Client: The target is a DUF4254 domain-containing protein from Nocardia: MLRSARALAELHTRRAQVADPILIAEIDCRRGELIDDINEWVERELPGYRTGVALRTDVLGPMVDRMAGSWVAANRAIDRDGARSDTTHKHWYHLAELVDGYTDLVSGVATPPAR

The starting minibinder is: MSPEKKIAIILLIILLGIILSFLPDLIKGADEEDEEGKEKKKEKIKEKKKYQSMFLKRFMKKAKKLAQ

Modelled complex:
């Protein structure tokens, strides 16, 4: 499972460096496979999770994918715009918001973000 | 142990794994001849580590609060 999360981060890094639509499609296909692997792992290792729990296990893979992508984007912003750029601060703030939101969601505070 | 806490801990472990895959790029005793070039590269890596460390501290604080 940690291996799949690392692979997702690597794919997001490659995706940011590639402009060829064919290569992007291959990367996205591989991301989908890793997302499915994560969901399968959760189903296999946490079979009791569905009983009495509001959160479905098939959403965890996409959460990991989005966190990996946001992490990559935030680090790339430092490389491109520097550590003191407003853009860099916005990316890292967004990453923090994403992690907080997913943590609240999985811990049973499963309401849509406050509007 | 509640299932919600198990899932939250697993999510945090997964995120830690993502962070560790981007733990750099330690300067491997890179043999740059110029101190100027080495200093600029070292400062950039230091700033990345600073952002990563601040995020990790916030992440650990959240995890500790969840464990209560």
């Amino acid at each position: 499972m940690l291996r799949s999360a690392r692979a997702l981060a690597e794919l997001h890094t490659r995706r940011a460096q590639v402009a060829d639509p064919i290569l992007i499609a291959e990367i996205d296909c591989r991301r989908g496979e890793l997302i499915d692997d994560i969901n399968e792992w959760v189903e296999r290792e946490l079979p009791g999770y569905r009983t009495g729990v509001a959160l479905r296990t098939d959403v965890l893979g996409p959460m990991v994918d989005r966190m990996a992508g946001s992490w990559v984007a935030a680090n790339r912003a430092i490389d491109r715009d520097g550590a003191r750029s407003d853009t860099t601060h916005k990316h890292w703030y967004h990453l923090a918001e994403l992690v907080d939101g997913y943590t609240d969601l999985v811990s049973g505070v499963a309401t849509p973000p406050a509007r | 142990m509640s299932p919600e806490k198990k899932i939250a801990i697993i999510l945090l472990i997964i995120l830690l794994g993502i962070i560790l895959s981007f733990l750099p790029d330690l300067i491997k005793g890179a043999d740059e001849e110029d101190e100027e070039g080495k200093e600029k590269k070292k400062e950039k890596i230091k700033e990345k580590k600073k952002y990563q460390s601040m995020f990790l501290k916030r992440f650990m604080k959240k995890a500790k609060k969840l464990a209560q």

Consultant: All structures and binding outcomes here are predictions from modeled complexes, not measurements.

Client: The starting binder has no reliable pose, so its contacts are unknown. Is a variant with Glu4Leu in its first helix and Phe55Glu in its second predicted to bind worse?

Consultant: Yes, worse. It also lacks a reliable pose, so no contacts explain the result.

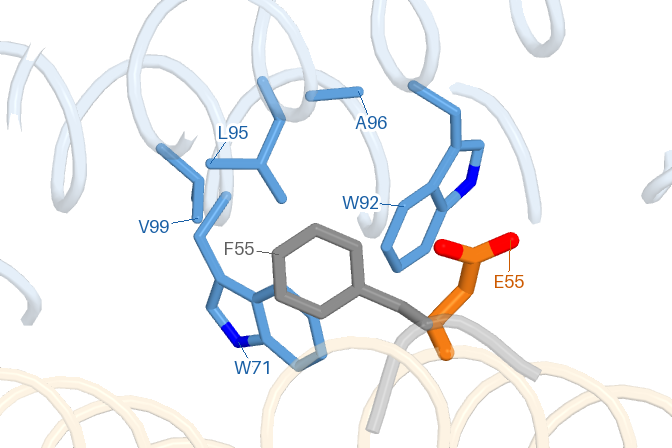
Phe55Glu near target Trp71 and Trp92, with the old side chain gray, the new one orange and target residues blue. The close-ups each come from a single predicted structure, whose polar contacts are dashed; the text follows the consensus of the predictions, so the two can differ.

Client: How do Glu4Thr and Lys48Ile, again at positions with unknown contacts, affect predicted binding?

Consultant: Negatively. The placement stays uncertain and offers no explanation, so the starting design stands.

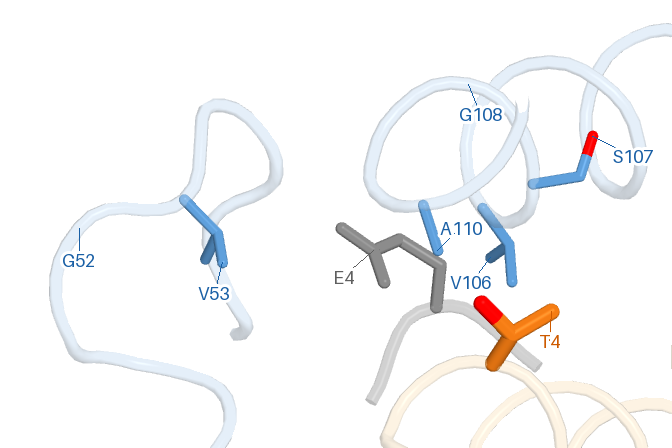
Glu4Thr near target Val106 and Ser107.

Client: Up, down or flat: predicted binding after Ile14Ala and Gly17Ala, both in the still unplaced first helix?

Consultant: Up, and both carry forward. A defined pose appears, with Ala14 against target Met1 and Val64, and Ala17 against target Leu2. Less bulk at 14 may let the helix settle closer, while replacing glycine may stiffen it.

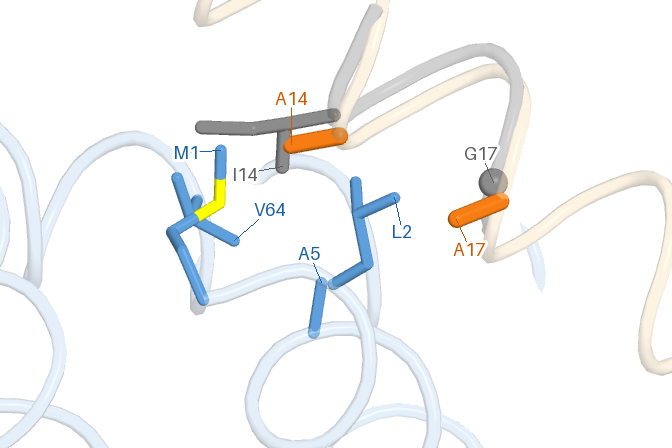
Ile14Ala and Gly17Ala near target Met1, Leu2 and Val64.

Client: Next come Glu4Arg and Phe59Leu. Glu4 touches target Ser107, and Phe59 has no consistent partner. Which is predicted to bind more tightly, this variant or the best design so far?

Consultant: The variant, so both stay. Arg4 lies against target Val53, Val106 and Ser107 and hydrogen-bonds to the backbone of Leu105 and Val106. Leu59 grazes target Val99, while binder Ile7 loses target Leu46. Arginine can donate hydrogen bonds to backbone carbonyls, as glutamate cannot, which may help.

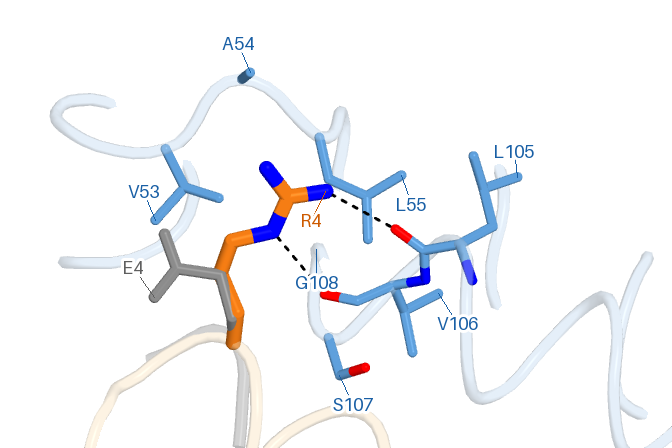
Glu4Arg near target Val53, Leu105, Val106 and Ser107.

Client: Pro3 touches target Tyr49, Phe22 touches target Ala9, Trp71 and Val72, and Lys44 contacts target Asp79, hydrogen-bonding to its backbone. Do Pro3Ile, Phe22Met and Lys44Leu give tighter predicted binding?

Consultant: Yes, tighter, and all are kept. Ile3 meets target Gly48, Met22 retains only target Trp71, and Leu44 meets target Ile78. That nonpolar pairing with Ile78 may help, but the contacts don't clearly explain the gain.

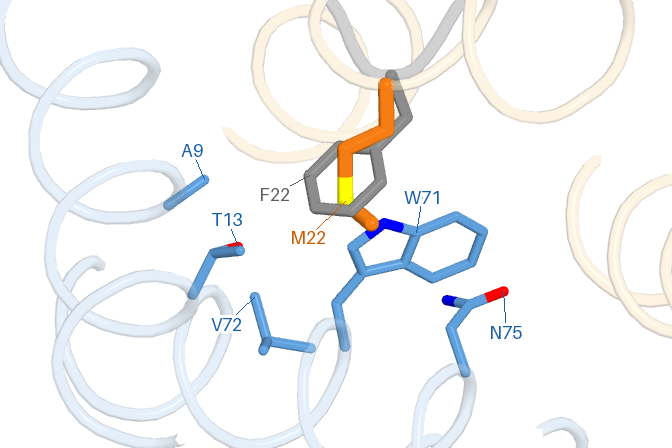
Phe22Met near target Ala9, Trp71 and Val72.

Client: Leu12 rests on target Thr103, and Leu66 brushes target Ser107. Is the Leu12Glu, Leu66Ile variant expected to bind worse than the best design so far?

Consultant: Yes, far worse, with no dependable pose. Leucine may fit beside Thr103 better than a charged group does, though either substitution could be responsible.

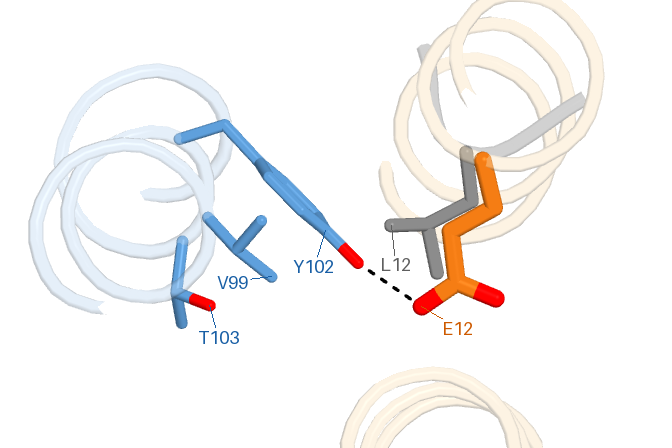
Leu12Glu near target Val99, Tyr102 and Thr103.

Client: Ile7 touches target Tyr49, Leu60 and Val106. Tyr51 touches target Ile78, Ala83, Thr88, His89 and Trp92, hydrogen-bonding to His89 and the Ala83 backbone. How do Ile7Ala and Tyr51Lys affect predicted binding?

Consultant: Positively, and both carry forward. Ala7 keeps the same partners, while Lys51 retains only target Ile78 and Trp92. Binder Ile3 and Lys6 now reach target Leu46, and binder Glu47 forms a salt bridge with target Arg84. Slimmer side chains may let both helices seat better, outweighing the lost hydrogen bonds.

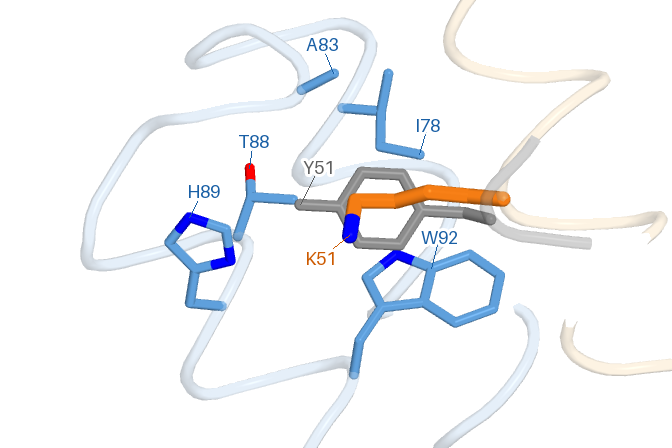
Tyr51Lys near target Ile78, His89 and Trp92.

Client: Ala7 sits against target Tyr49, Leu60 and Val106, and Leu44 against target Ile78. Is predicted binding up, down or flat after Ala7Glu and Leu44Tyr?

Consultant: Sharply down, with no reliable placement. Burying a charge among the hydrophobic neighbors of position 7 is probably costly, and Tyr44 may contribute too.

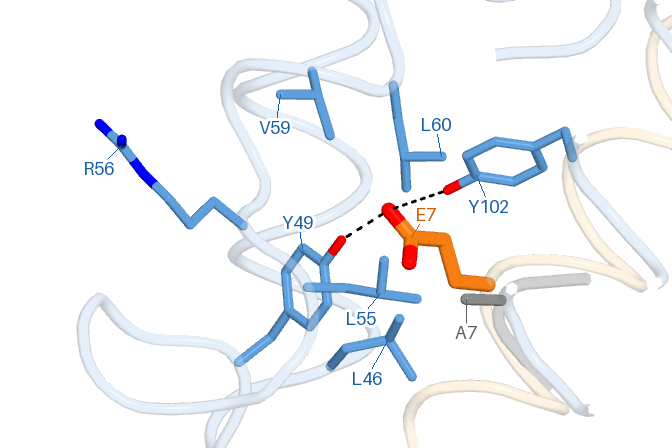
Ala7Glu near target Tyr49, Leu60 and Tyr102.

Client: Leu11 nestles among target Leu60, Met63, Met67, Tyr102 and Val106. Glu47 touches target Ala83 and pairs with Arg84. Which has stronger predicted binding, the Leu11Glu, Glu47Thr variant or the best design so far?

Consultant: The best design so far, by a wide margin. The variant has no settled pose, plausibly because it puts a charge in a greasy pocket and removes a salt bridge.

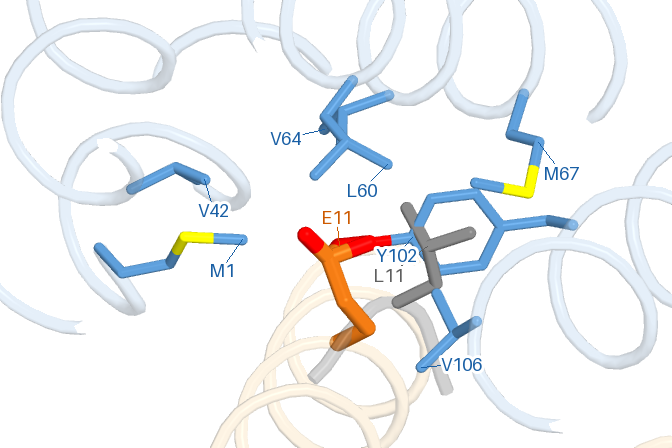
Leu11Glu near target Leu60, Met67, Tyr102 and Val106.

Client: Do Ala7Met and Ile18Leu tighten predicted binding? Ala7 touches target Tyr49, Leu60 and Val106, and Ile18 touches target Ala5, Ala9 and Ala68.

Consultant: No, they weaken it greatly, and the binder shifts. Met7 contacts target Leu55, Leu60, Tyr102 and Val106, with a backbone hydrogen bond to Tyr102, while Leu18 meets target Ala68 and Trp71. Binder Lys6, Ile10 and Ile13 gain contacts, but Ile3 loses target Leu46 and Gly48, and Arg4 loses target Ser107. The altered shapes may push the first helix out of position.

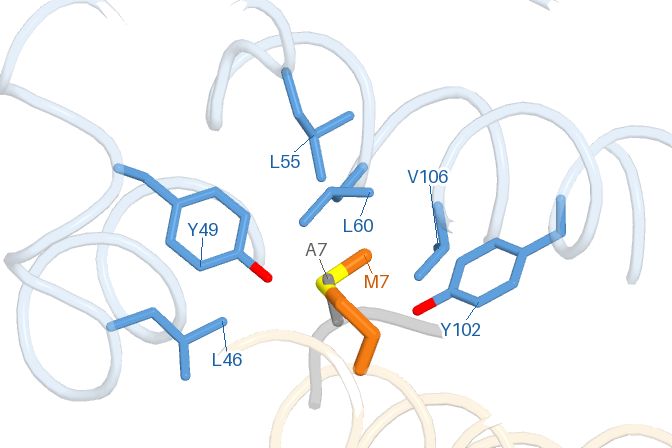
Ala7Met near target Leu55, Leu60, Tyr102 and Val106.

Client: Ala7 has those same partners, and Phe55 lies on target Trp71, Trp92, Leu95 and Ala96. Is the Ala7Val, Phe55Ile variant predicted to bind worse?

Consultant: Yes, much worse, and its pose is uncertain. Isoleucine at 7 was compatible with a defined pose earlier, so valine's bulk alone is an unconvincing explanation. Losing the aromatic ring beside the tryptophans may matter more.

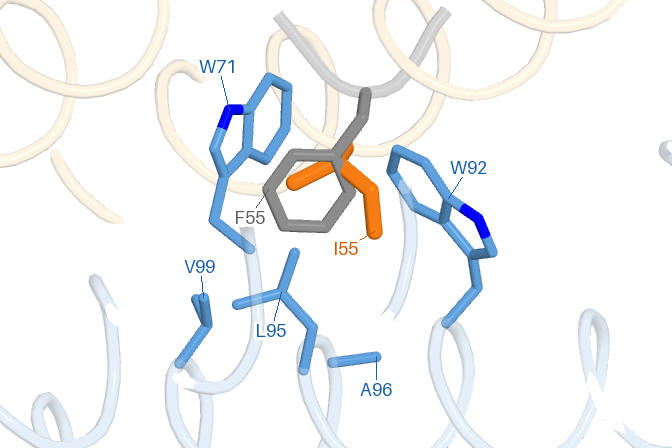
Phe55Ile near target Trp71, Trp92, Leu95 and Ala96.

Client: Ile3 touches target Leu46, Gly48 and Tyr49, and Arg4 touches target Val106 and Ser107. How do Ile3Leu and Arg4Glu affect predicted binding?

Consultant: Very negatively. Leu3 loses target Tyr49, and Glu4 keeps only target Val106. Binder Ile10, Lys62 and Leu66 gain contacts, but Ala7 loses target Tyr49, Leu11 loses target Val106, and the Glu47 salt bridge disappears. The helix tip may be less well anchored.

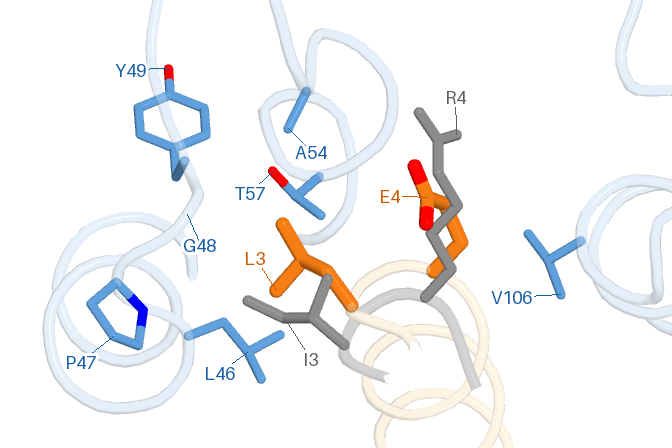
Arg4Glu and Ile3Leu near target Leu46, Gly48, Tyr49 and Val106.

Client: Arg4 lies by target Val106 and Ser107, and Phe55 by target Trp71, Trp92, Leu95 and Ala96. Up, down or flat: predicted binding after Arg4Phe and Phe55Met?

Consultant: Far down. Phe4 turns to target Tyr49 and Thr51, leaving the Ser107 end of the target helix. Met55 keeps the same neighbors, though a flexible chain may cover them less well than a ring.

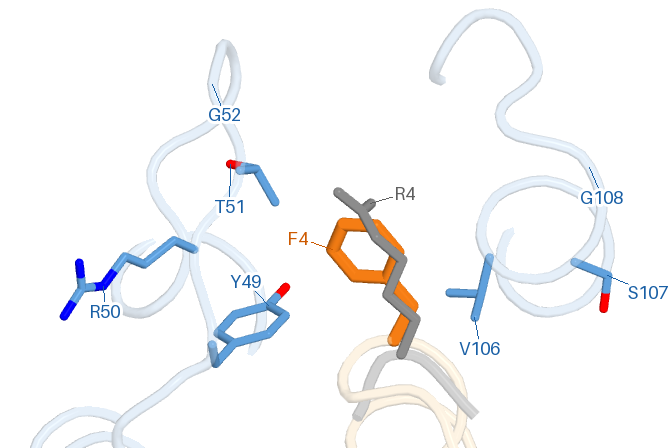
Arg4Phe near target Tyr49, Thr51, Val106 and Ser107.

Client: Ile10 touches target Trp41 and Leu46. Lys48 touches target Asn75 and Ile78 and forms a salt bridge with Asp79. Which is predicted to bind more tightly, the Ile10Phe, Lys48Gly variant or the best design so far?

Consultant: The best design so far, by a lot. The variant can't be placed reliably. Phenylalanine may crowd its site, while glycine removes the salt bridge and may loosen the second helix.

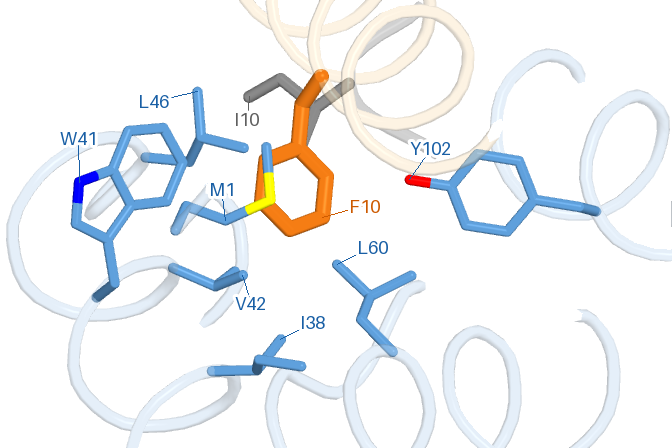
Ile10Phe near target Trp41 and Leu46.

Client: Leu12 touches target Thr103, Glu47 pairs with target Arg84, and Phe55 covers the patch around target Trp92. Do Leu12Val, Glu47Lys and Phe55Leu give tighter predicted binding?

Consultant: No, much weaker, without a dependable pose. Lys47 could repel Arg84, valine favors helices less than leucine, and the ring at 55 is gone. Their effects can't be separated.

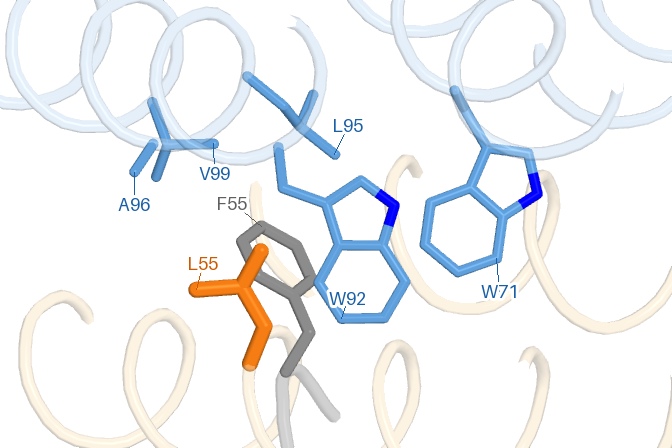
Phe55Leu near target Trp71, Trp92, Leu95 and Ala96.

Client: Ala14 touches target Met1 and Val64, and Leu59 touches target Val99. Is the Ala14Met, Leu59Gln variant expected to bind worse?

Consultant: Yes, far worse, with no settled pose. The designs with isoleucine at 14 also lacked one, suggesting little room there, though glutamine may also suit Val99 poorly.

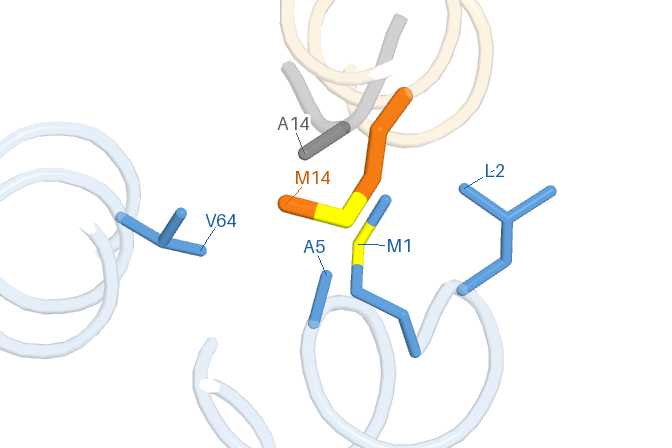
Ala14Met near target Met1 and Val64, with the variant overlaid on the earlier design's pose.

Client: Arg4 contacts target Val106 and Ser107, while Leu23 has no regular partner. How does pairing Arg4Glu with Leu23Gln affect predicted binding?

Consultant: Very negatively. Glu4 touches target Leu55 and Val106, and Gln23 finds no steady partner. Some contacts rearrange, with binder Leu11 trading target Val106 for Val64, and the Glu47 salt bridge is lost. Both variants reversing the charge at 4 fare badly, which suggests arginine matters, though neither isolates it.

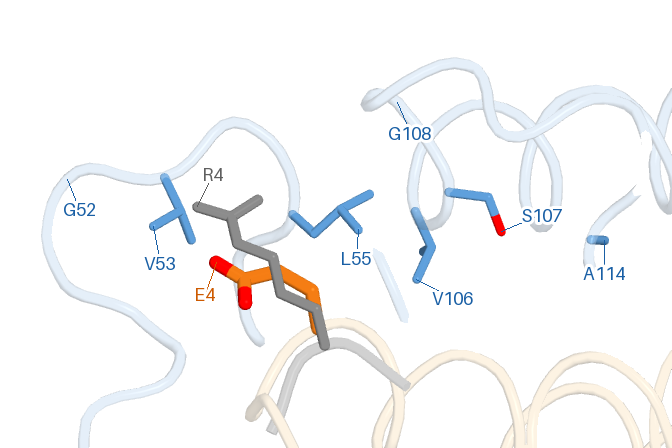
Arg4Glu near target Leu55, Val106 and Ser107.

Client: Leu16 has no consistent target contact, and Met22 rests on target Trp71. Is predicted binding up, down or flat after Leu16Ala and Met22Ser?

Consultant: Up, and both are kept. Ala16 still has no steady partner, Ser22 hydrogen-bonds to target Trp71, and binder Phe55 gains target Val99. A small hydroxyl may suit the tryptophan's ring NH, although Ala16 could contribute indirectly.

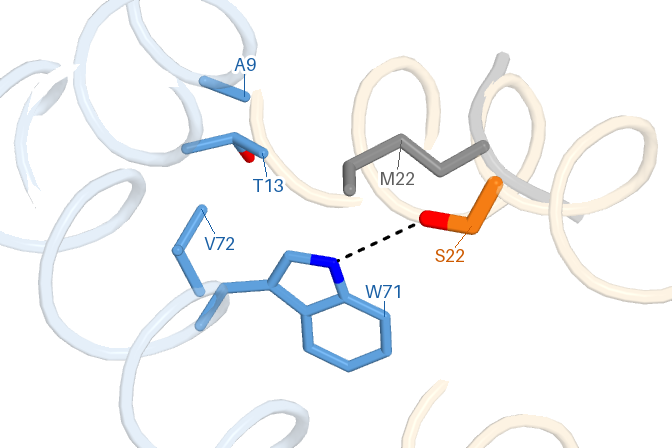
Met22Ser near target Ala9, Trp71 and Val72.

Client: Which design is best overall?

Consultant: That last variant, with a confidently modeled interface and far better predicted binding than the start. It carries Pro3Ile, Glu4Arg, Ile7Ala, Ile14Ala, Leu16Ala, Gly17Ala, Phe22Ser, Lys44Leu, Tyr51Lys and Phe59Leu: MSIRKKAAIILLIALAAIILSSLPDLIKGADEEDEEGKEKKKELIKEKKKKQSMFLKRLMKKAKKLAQ

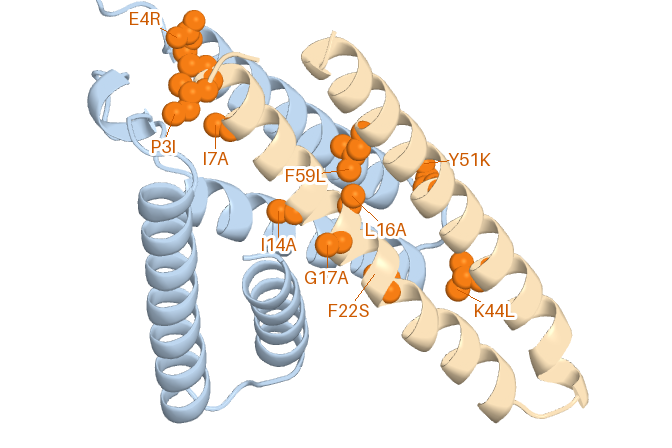
The final complex, with the target pale blue, the binder pale orange and side chains that differ from the start as orange spheres.

Client: What does this target want from a binder?

Consultant: The predictions favor a close-fitting, hydrophobic first helix. Binder Leu11 fills the pocket around target Leu60, Met67 and Tyr102, with Ile3, Ile10 and Ile18 packing along the same helix. Alanine suits positions 7, 14 and 17. At the ends, Arg4 meets target Ser107 and Ser22 hydrogen-bonds to target Trp71.

On the second helix, they favor aromatic Phe55 by target Trp92, Leu59 on target Val99, and Leu44 and Lys51 against target Ile78. Charges should complement the target, with binder Lys48 pairing with Asp79, and binder Arg58 and Lys62 with Asp100. Glu47 is also favored near target Arg84, though that salt bridge is absent from the final model.

The predictions argue against acids at 4, 7 or 11, extra bulk at 10 or 14, and replacing Phe55 or Lys48. Since substitutions always come in combination, each preference remains an inference.